# A nanobody interface with NADPH-dependent 7-cyano-7-deazaguanine reductase

## The starting design

The starting design is a nanobody (VHH) modelled against a helix and neighbouring strands of its target, an NADPH-dependent 7-cyano-7-deazaguanine reductase from the FCB group of bacteria. All structures and outcomes here come from computation, and none was measured experimentally.

Target sequence: MGSEENRSLVTVPNPEPDCRYTVTFRYSEFTALYPTTFEPVFATVSIRYVPGETCLETVSLKRYLGTFRNETMFYEGLVNRILDDLVSACKPREMDVTGAFTVRGGIESSVSARYLSGGSDD

Starting nanobody: EVQLVESGGGQVETGGSLRLSCQASGSTFSDYDMAWFRQRPGKEREFVATIGAKTGLATYGSSVKGRFTISRDNAKSTVYLQMNSLKPEDTAVYYCYAQKWGGESWGQGTQVTVSS

The predicted pose of the binder on its target:
């Protein structure tokens, strides 16, 4: 199926543009492939953002996250790619993306990345 | 397929600085997320830094945050790693890495040696 169409993120107008509030998504079924071994990696992906003019539409966001299942990326690449794509799509005032990856060998891995709109004009 | 060539490696004293460069060719550089990895003797390859293709947001490994800075120049098809306050444990082969949807590429690596 056309993976590029499934990567399209849909946004909707922010219903409360004058109000500062936080939107949170948690996607517990995230999976992708690790580059050197091609083994599946599993994670819970958490997204928190303060909307600007638009909000992420939930069905497209879930579909977008599902498109990673056959992609080969390191943990930090996954998190940074998601942040980069979501910031580009909805231009939030701020956003955090955290990946909580399933442990191999008894070590839990968590990767976080953050965007602040005030810092992007540098 | 993108081809990656690292440069700027060498020997430096503890506390010193080096700037690594990675020149990309053969594809549209601006489509790629870029990253640096390193491999210390006898250890697995580990993440150092990444920089996003769309917004230029950077993420760093905990051992290098505050000392290393990743940057990119799309006009020159080049990604850089500025390494400051170098320590002997930074001694490694440093690899450039490029990633886009459906594709990835590695450089051949450049040696960095930090002496005491």
């Amino acid at each position: 199926m056309g993976s590029e169409e499934n990567r399209s993120l849909v946004t909707v107008p922010n219903p409360e543009p004058d109000c500062r509030y936080t939107v949170t998504f948690r996607y517990s079924e995230f999976t992708a492939l690790y580059p050197t071994t091609f083994e599946p990696v599993f994670a819970t992906v958490s997204i928190r953002y303060v909307p600007g003019e638009t909000c992420l539409e939930t069905v497209s966001l879930k579909r977008y996250l599902g498109t990673f299942r056959n992609e080969t990326m390191f943990y930090e690449g996954l998190v940074n790619r998601i942040l980069d794509d979501l910031v580009s799509a909805c231009k939030p005032r701020e956003m955090d993306v955290t990946g909580a990856f399933t442990v191999r060998g008894g070590i839990e891995s968590s990767v976080s990345a953050r965007y602040l709109s005030g810092g992007s004009d540098d | 397929e993108v081809q990656l060539v690292e440069s700027g490696g060498g020997q430096v004293e503890t506390g010193g600085s080096l700037r690594l460069s990675c020149q990309a060719s053969g594809s549209t550089f601006s489509d790629y997320d870029m990253a640096w990895f390193r491999q210390r003797p006898g250890k697995e390859r580990e993440f150092v830094a990444t920089i996003g293709a769309k917004t230029g947001l950077a993420t760093y490994g905990s051992s290098v945050k505050g000392r290393f800075t990743i940057s990119r120049d799309n006009a020159k098809s080049t990604v850089y790693l500025q390494m400051n306050s170098l320590k002997p444990e930074d001694t490694a082969v440093y690899y450039c890495y490029a990633q886009k949807w459906g594709g990835e590429s590695w450089g051949q690596g450049t040696q960095v040696t930090v002496s005491s």

Residues are numbered sequentially along each chain, not by an antibody scheme. In CDR1, D33 forms a salt bridge with target R81 but lies near the like charge of target D84. In CDR2, K54 and T55 hydrogen-bond to target D84, and K54 also pairs with target D85. Binder T50, L57 and T59 surround target N80, with L57 extending to target L83 and Y115.

Framework residues F37 and W106 join Y97 of CDR3 around target F74, while framework F47 rests on target E76. Further along CDR3, Q99 and G102 hydrogen-bond to the target strand at T72 and E71, respectively. Binder W101 lies among target R7, F68, E71, M73 and R81.

## Around target F74 and the N80–D85 helix face

The first design carries Y97F and K100R in CDR3 and is predicted to diminish binding sharply relative to its parent, the best design so far. In the parent, Y97 lies against target F74 and K100 only grazes target R81. Both mutations are conservative, yet the variant cannot be placed reliably on the target. The original contacts do not explain so large an effect, and neither mutation is kept.

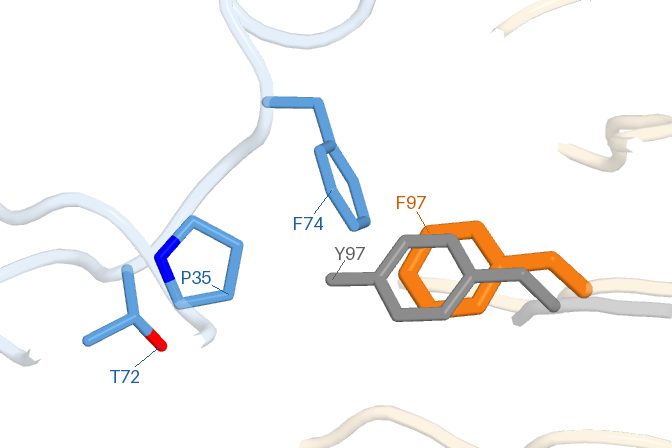
Binder Y97F near target P35, T72 and F74, with the old side chain in gray, the new one in orange and target residues in blue. The close-ups each come from a single predicted structure, whose polar contacts are dashed; the text follows the consensus of the predictions, so the two can differ.

Combining G52H in CDR2 with Y97W gives a design that greatly underperforms in silico and is dropped. Binder G52 sits at the edge of contact with target N80 and D84, and Y97 meets target F74. Both mutations add bulk, so crowding is a possible cause, but there is no dependable model of the complex in which to check this.

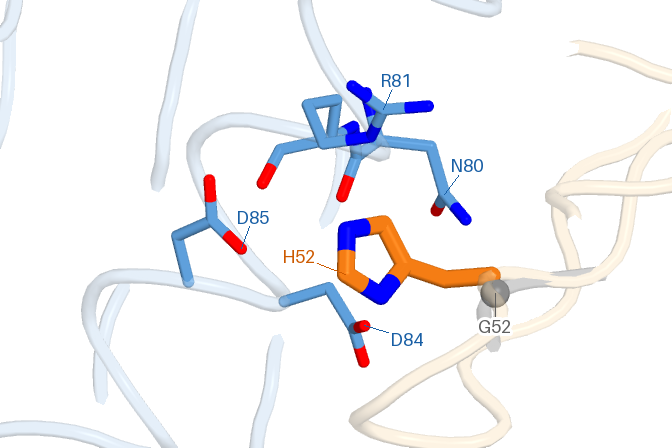
G52H laid onto the parent's pose, beside target N80, R81, D84 and D85.

Pairing Y97W with L57N in CDR2 is predicted to diminish binding, so the parent stands. Binder L57 covers target L83 and Y115 and makes a backbone hydrogen bond to target N80, whereas N57 merely brushes target L83 and R114. Binder W97 holds no steady contact, although W101 gains one with target Y64. A polar amide probably suits the hydrophobic patch less well than leucine, but the lost contact with target F74 may also contribute.

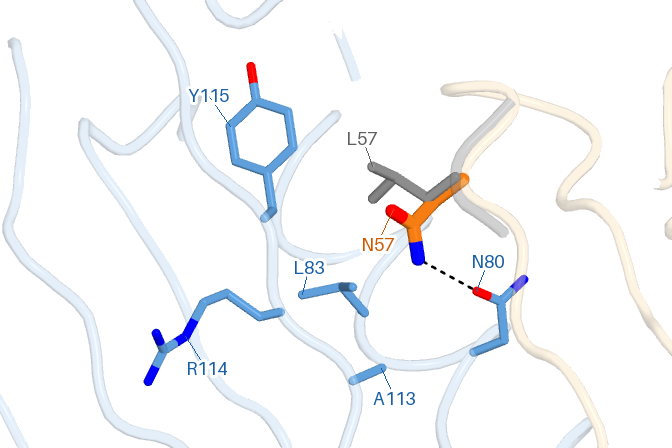
L57N with target N80, L83, A113, R114 and Y115.

With D33S in CDR1 and K54R in CDR2, the design underperforms by a wide margin in silico and is discarded. The mutations affect two salt bridges, from binder D33 to target R81 and from binder K54 to target D85. Serine gives up the charge and offers little surface in return, while arginine keeps the charge in a different shape. The variant's placement is too uncertain to show which matters.

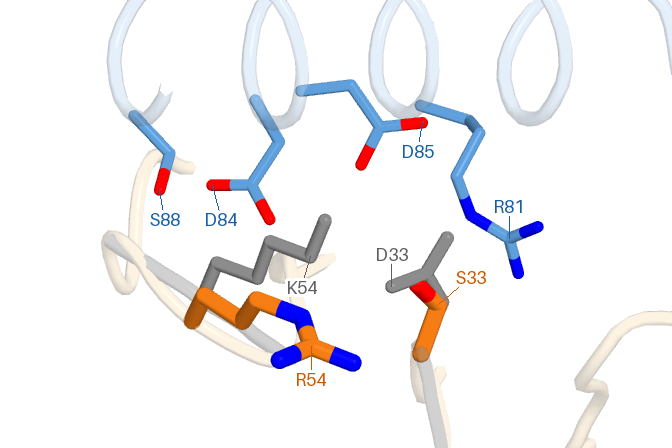
K54R and D33S superimposed on the parent's pose, with target R81, D84, D85 and S88.

D33L together with A53P in CDR2 is predicted to boost binding, and this design becomes the parent. Binder L33 exchanges the salt bridge for packing against target G77, N80 and R81, and it removes a negative charge from beside target D84. Binder P53, like the alanine before it, makes only glancing contact, and the backbone hydrogen bond from binder L57 to target N80 is lost. Better packing and less repulsion plausibly outweigh these losses. Proline may also stiffen the loop, so the gain belongs to the pair.

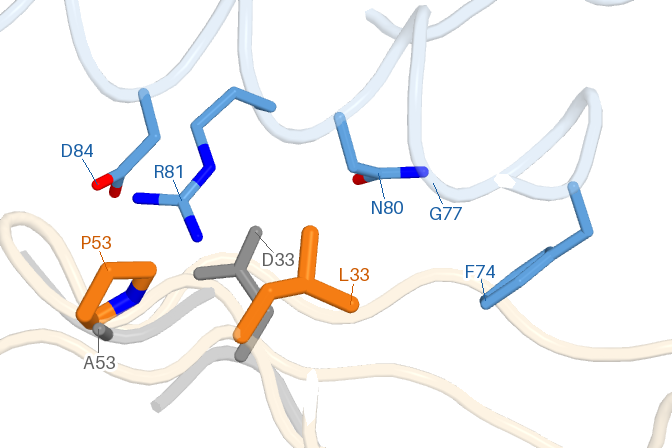
D33L and A53P facing target F74, G77, N80, R81 and D84.

The design with T50I in CDR2 and Y97K performs on a par with the new parent in silico and is not adopted. Binder I50 keeps the threonine's contact with target N80 and also reaches target F74, against which K97 lies much as the tyrosine does. Binder P53 settles against target D84. These additional contacts bring no net advantage.

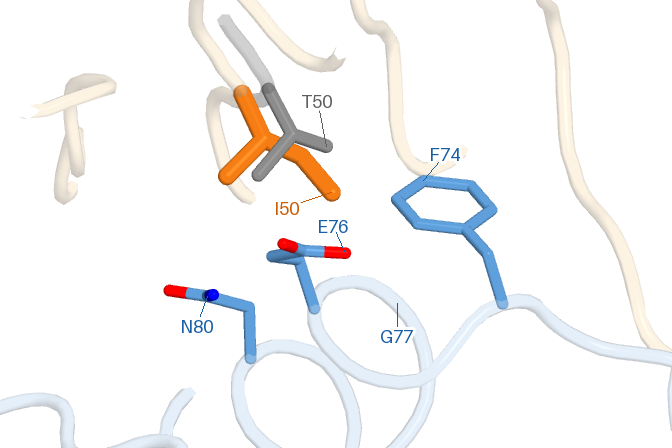
T50I among target F74, E76, G77 and N80.

On its own, G52D is predicted to diminish binding severely, and glycine is retained. In the parent, G52 lies just within reach of target D84, while the variant has no trustworthy placement. Aspartate would bring both a side chain and a like charge up to the helix. Since the histidine design also fares poorly, lack of room or a need for glycine's backbone flexibility is a more general explanation than charge.

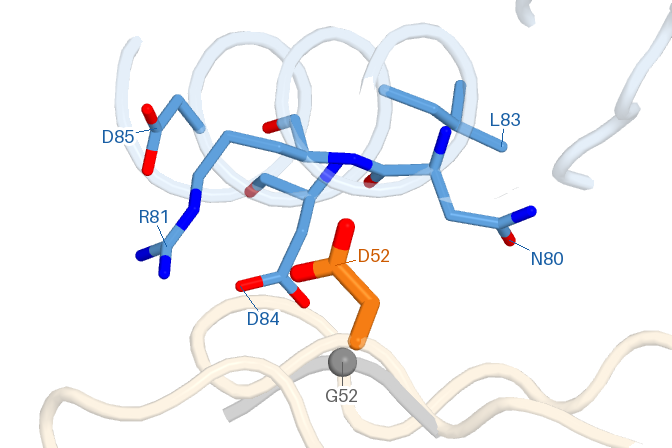
G52D laid onto the parent's pose, near target N80, R81, L83, D84 and D85.

A design combining T50M and K100G underperforms in silico and is set aside. Methionine extends the contacts of binder position 50 from target N80 to target E76 and G77, while position 100 remains at the margin of the interface. The contacts do not account for the decline, though glycine might make CDR3 too flexible.

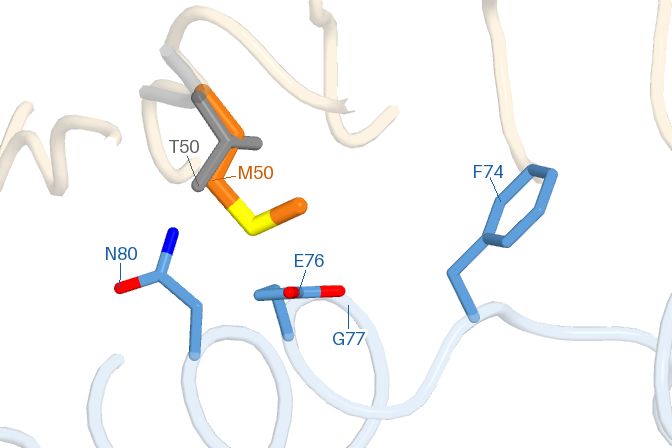
T50M alongside target F74, E76, G77 and N80.

## CDR3 and the target surface around F68 and E71

Y97K, now with E104F in CDR3, outperforms the parent in silico, and both mutations are carried forward. Their direct contacts become lighter: K97 only skims target F74, and F104 skims target P35 and T72, whereas E104 sits firmly against P35. Elsewhere, binder W101 gains contact with target Y64. The benefit may therefore be indirect, through the way CDR3 sits, and neither mutation is tested alone.

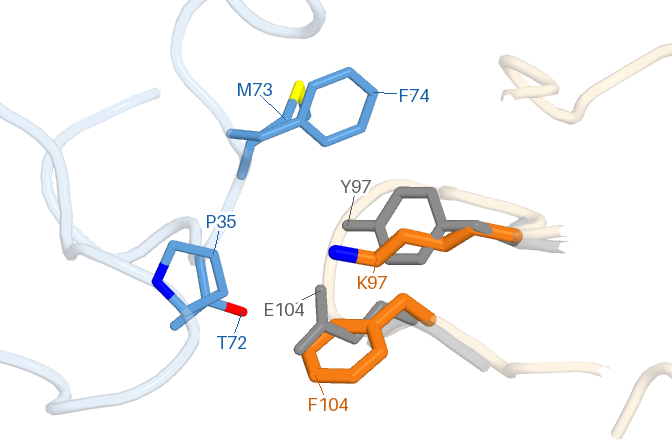
Y97K and E104F with target P35, T72, M73 and F74.

Introducing K100L and W101F into this parent is predicted to diminish binding greatly, and the pair is rejected. Binder L100 is as peripheral as the lysine it replaces. F101 keeps the tryptophan's contacts with target R7, F68, E71 and R81 but trades target Y64 for M73. The smaller ring may fill the site less completely, although an effect of K100L cannot be excluded.

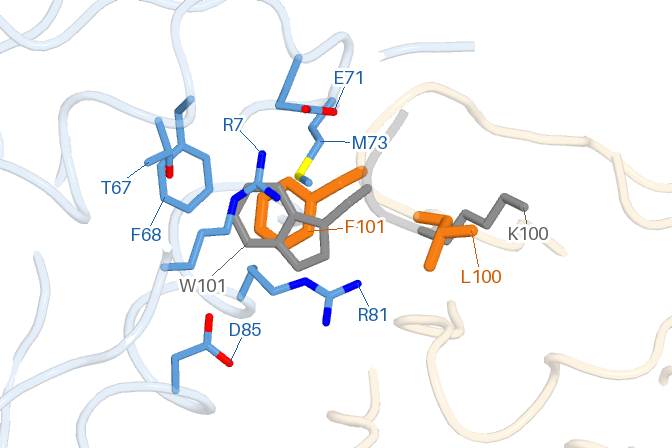
W101F and K100L near target R7, F68, E71, M73 and R81.

The single mutation W101Y underperforms heavily in silico, so tryptophan stays. Tyrosine lies against the same target residues as phenylalanine and adds hydrogen bonds to target Y64 and D85. Binder D31 gains a backbone hydrogen bond to target R81 and binder P53 meets target D84, while binder L33 loses touch with target N80. Here the loss traces to position 101 alone. It suggests that the broad indole ring provides a fit that new hydrogen bonds cannot replace, perhaps because burying polar groups costs them their bonds to water.

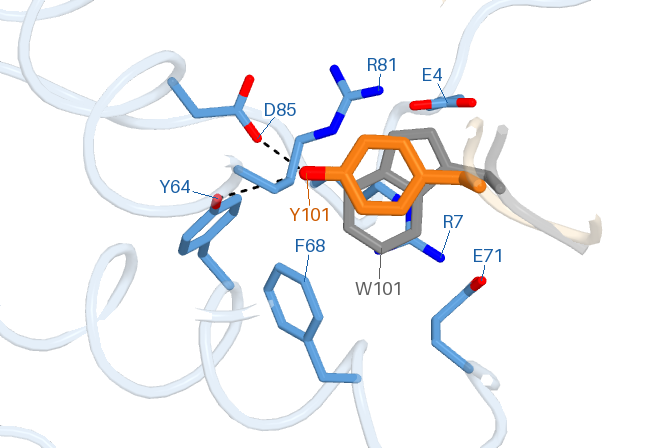
W101Y surrounded by target R7, Y64, F68, E71, R81 and D85.

## The target helix and its flanking strands

T59L, alone in CDR2, is predicted to boost binding and joins the parent. Threonine's hydrogen bond to target N80 gives way to leucine packing against target E76 and A113. The larger nonpolar side chain spans the helix and the adjacent strand, and the surface it covers there is apparently worth more than the polar contact.

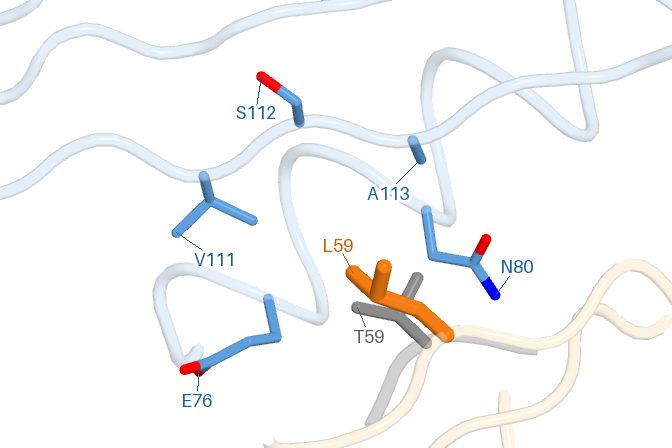
T59L with target E76, N80, V111, S112 and A113.

With A58T in CDR2 and Q99L in CDR3, the design underperforms in silico, leaving the parent unchanged. Binder position 58 scarcely reaches target N80 in either form. L99 preserves the backbone hydrogen bond to target R81 and the contact with target M73, but cannot reproduce glutamine's hydrogen bond to the backbone of target T72. It also meets target F74, while binder K97 loses the contact it has with that ring in the current parent. The missing hydrogen bond is a likely contributor, though the two mutations are not separated.

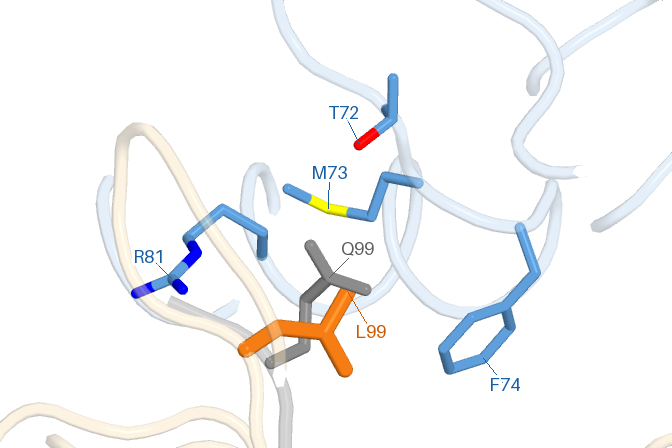
Q99L beside target T72, M73, F74 and R81.

L33Q and W101R together are predicted to diminish binding drastically, and neither is retained. In the parent, L33 lies against target F74, G77, N80 and R81, and W101 against target R7, F68, E71 and R81. No reliable pose emerges for the variant. Both mutations put polar groups at well-packed sites, and arginine could also be repelled by target R7 and R81.

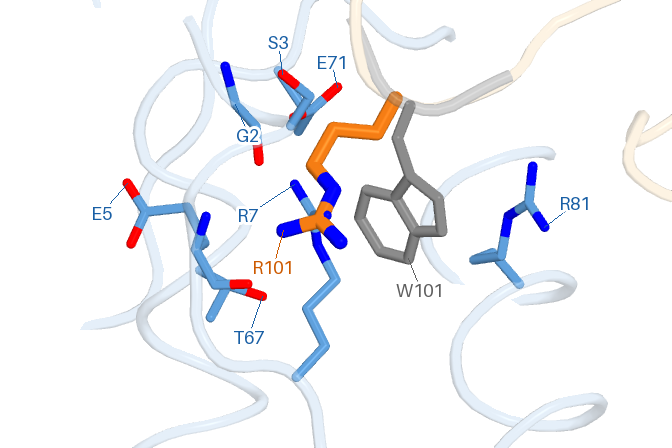
W101R overlaid on the parent's pose, with target E5, R7, T67, E71 and R81.

The design bearing D31N in CDR1 and P53R in CDR2 strongly underperforms in silico and is abandoned. Both original residues make only faint contact with target R81, and P53 also with target D84, so lost contacts explain little. The variant cannot be positioned with confidence. Arginine might crowd or repel target R81, or removing proline might alter the loop.

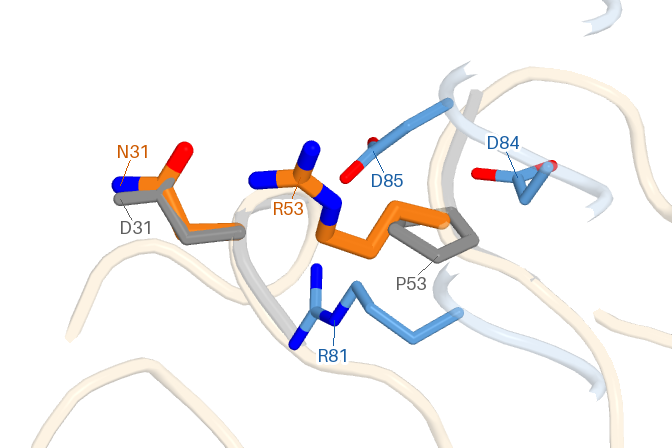
P53R and D31N laid onto the parent's pose, near target R81, D84 and D85.

Changing CDR2 by T55V and L57F is predicted to diminish binding steeply, and the parent is kept. Binder T55 hydrogen-bonds to target D84 through both backbone and side chain and touches target V87 and S88. Binder L57 fits against target L83, V87 and Y115, with its backbone bond to target N80 present again in this parent. Valine lacks the hydroxyl and phenylalanine may be too bulky for the patch, but without a credible pose both explanations remain inferences.

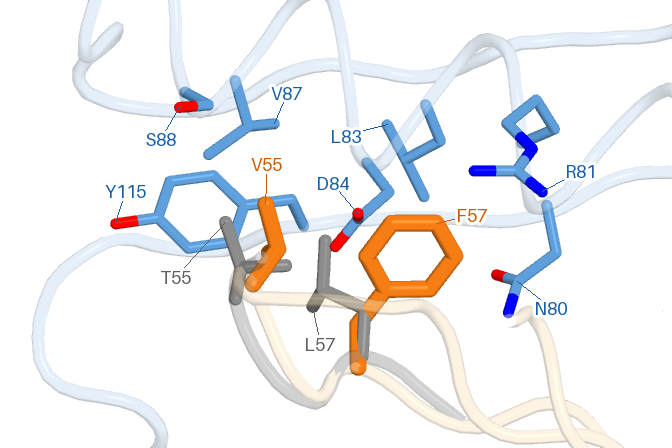
L57F and T55V superimposed on the parent's pose, with target N80, L83, D84, V87, S88 and Y115.

## The whole interface

The best design overall carries D33L, A53P, T59L, Y97K and E104F. It far outperforms the starting design in silico, and its interface is predicted with confidence.

Final nanobody: EVQLVESGGGQVETGGSLRLSCQASGSTFSDYLMAWFRQRPGKEREFVATIGPKTGLALYGSSVKGRFTISRDNAKSTVYLQMNSLKPEDTAVYYCKAQKWGGFSWGQGTQVTVSS

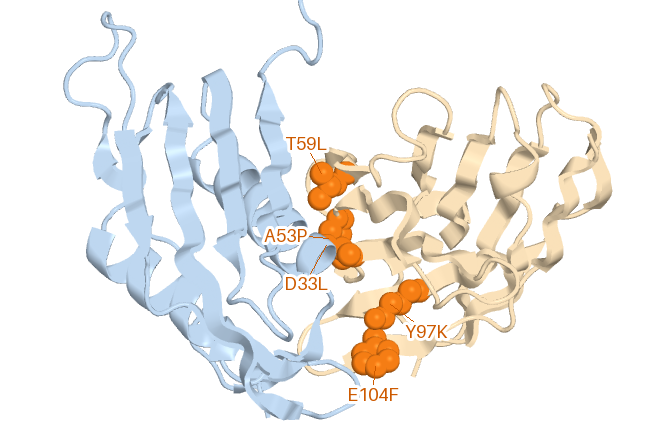
The final complex, with the target in pale blue, the binder in pale orange and side chains that differ from the start as orange spheres.

The predictions favor a binder that lays aliphatic side chains along the target helix: L33 over target G77, N80 and R81, L57 on target L83, V87 and Y115, and L59 between target E76 and A113. They favor tryptophan at binder position 101, among target R7, F68, E71 and R81. Target F74 is enclosed by binder L33, A35, F37, F47, T50 and K97, so position 97 need not be aromatic. Binder P53 and F104 make little direct contact and, like L33 and K97, are supported only as members of pairs.

The favored designs also keep polar anchors, with binder K54 and T55 at target D84 and D85, and binder Q99 and G102 along the target strand at T72 and E71. The clearest changes to avoid are adding a side chain at binder G52 and shrinking the ring of W101. Paired mutations argue more tentatively against polar replacements for binder L33 or L57, a bulky ring at position 57, and loss of the hydrogen-bonding side chains of T55 and Q99.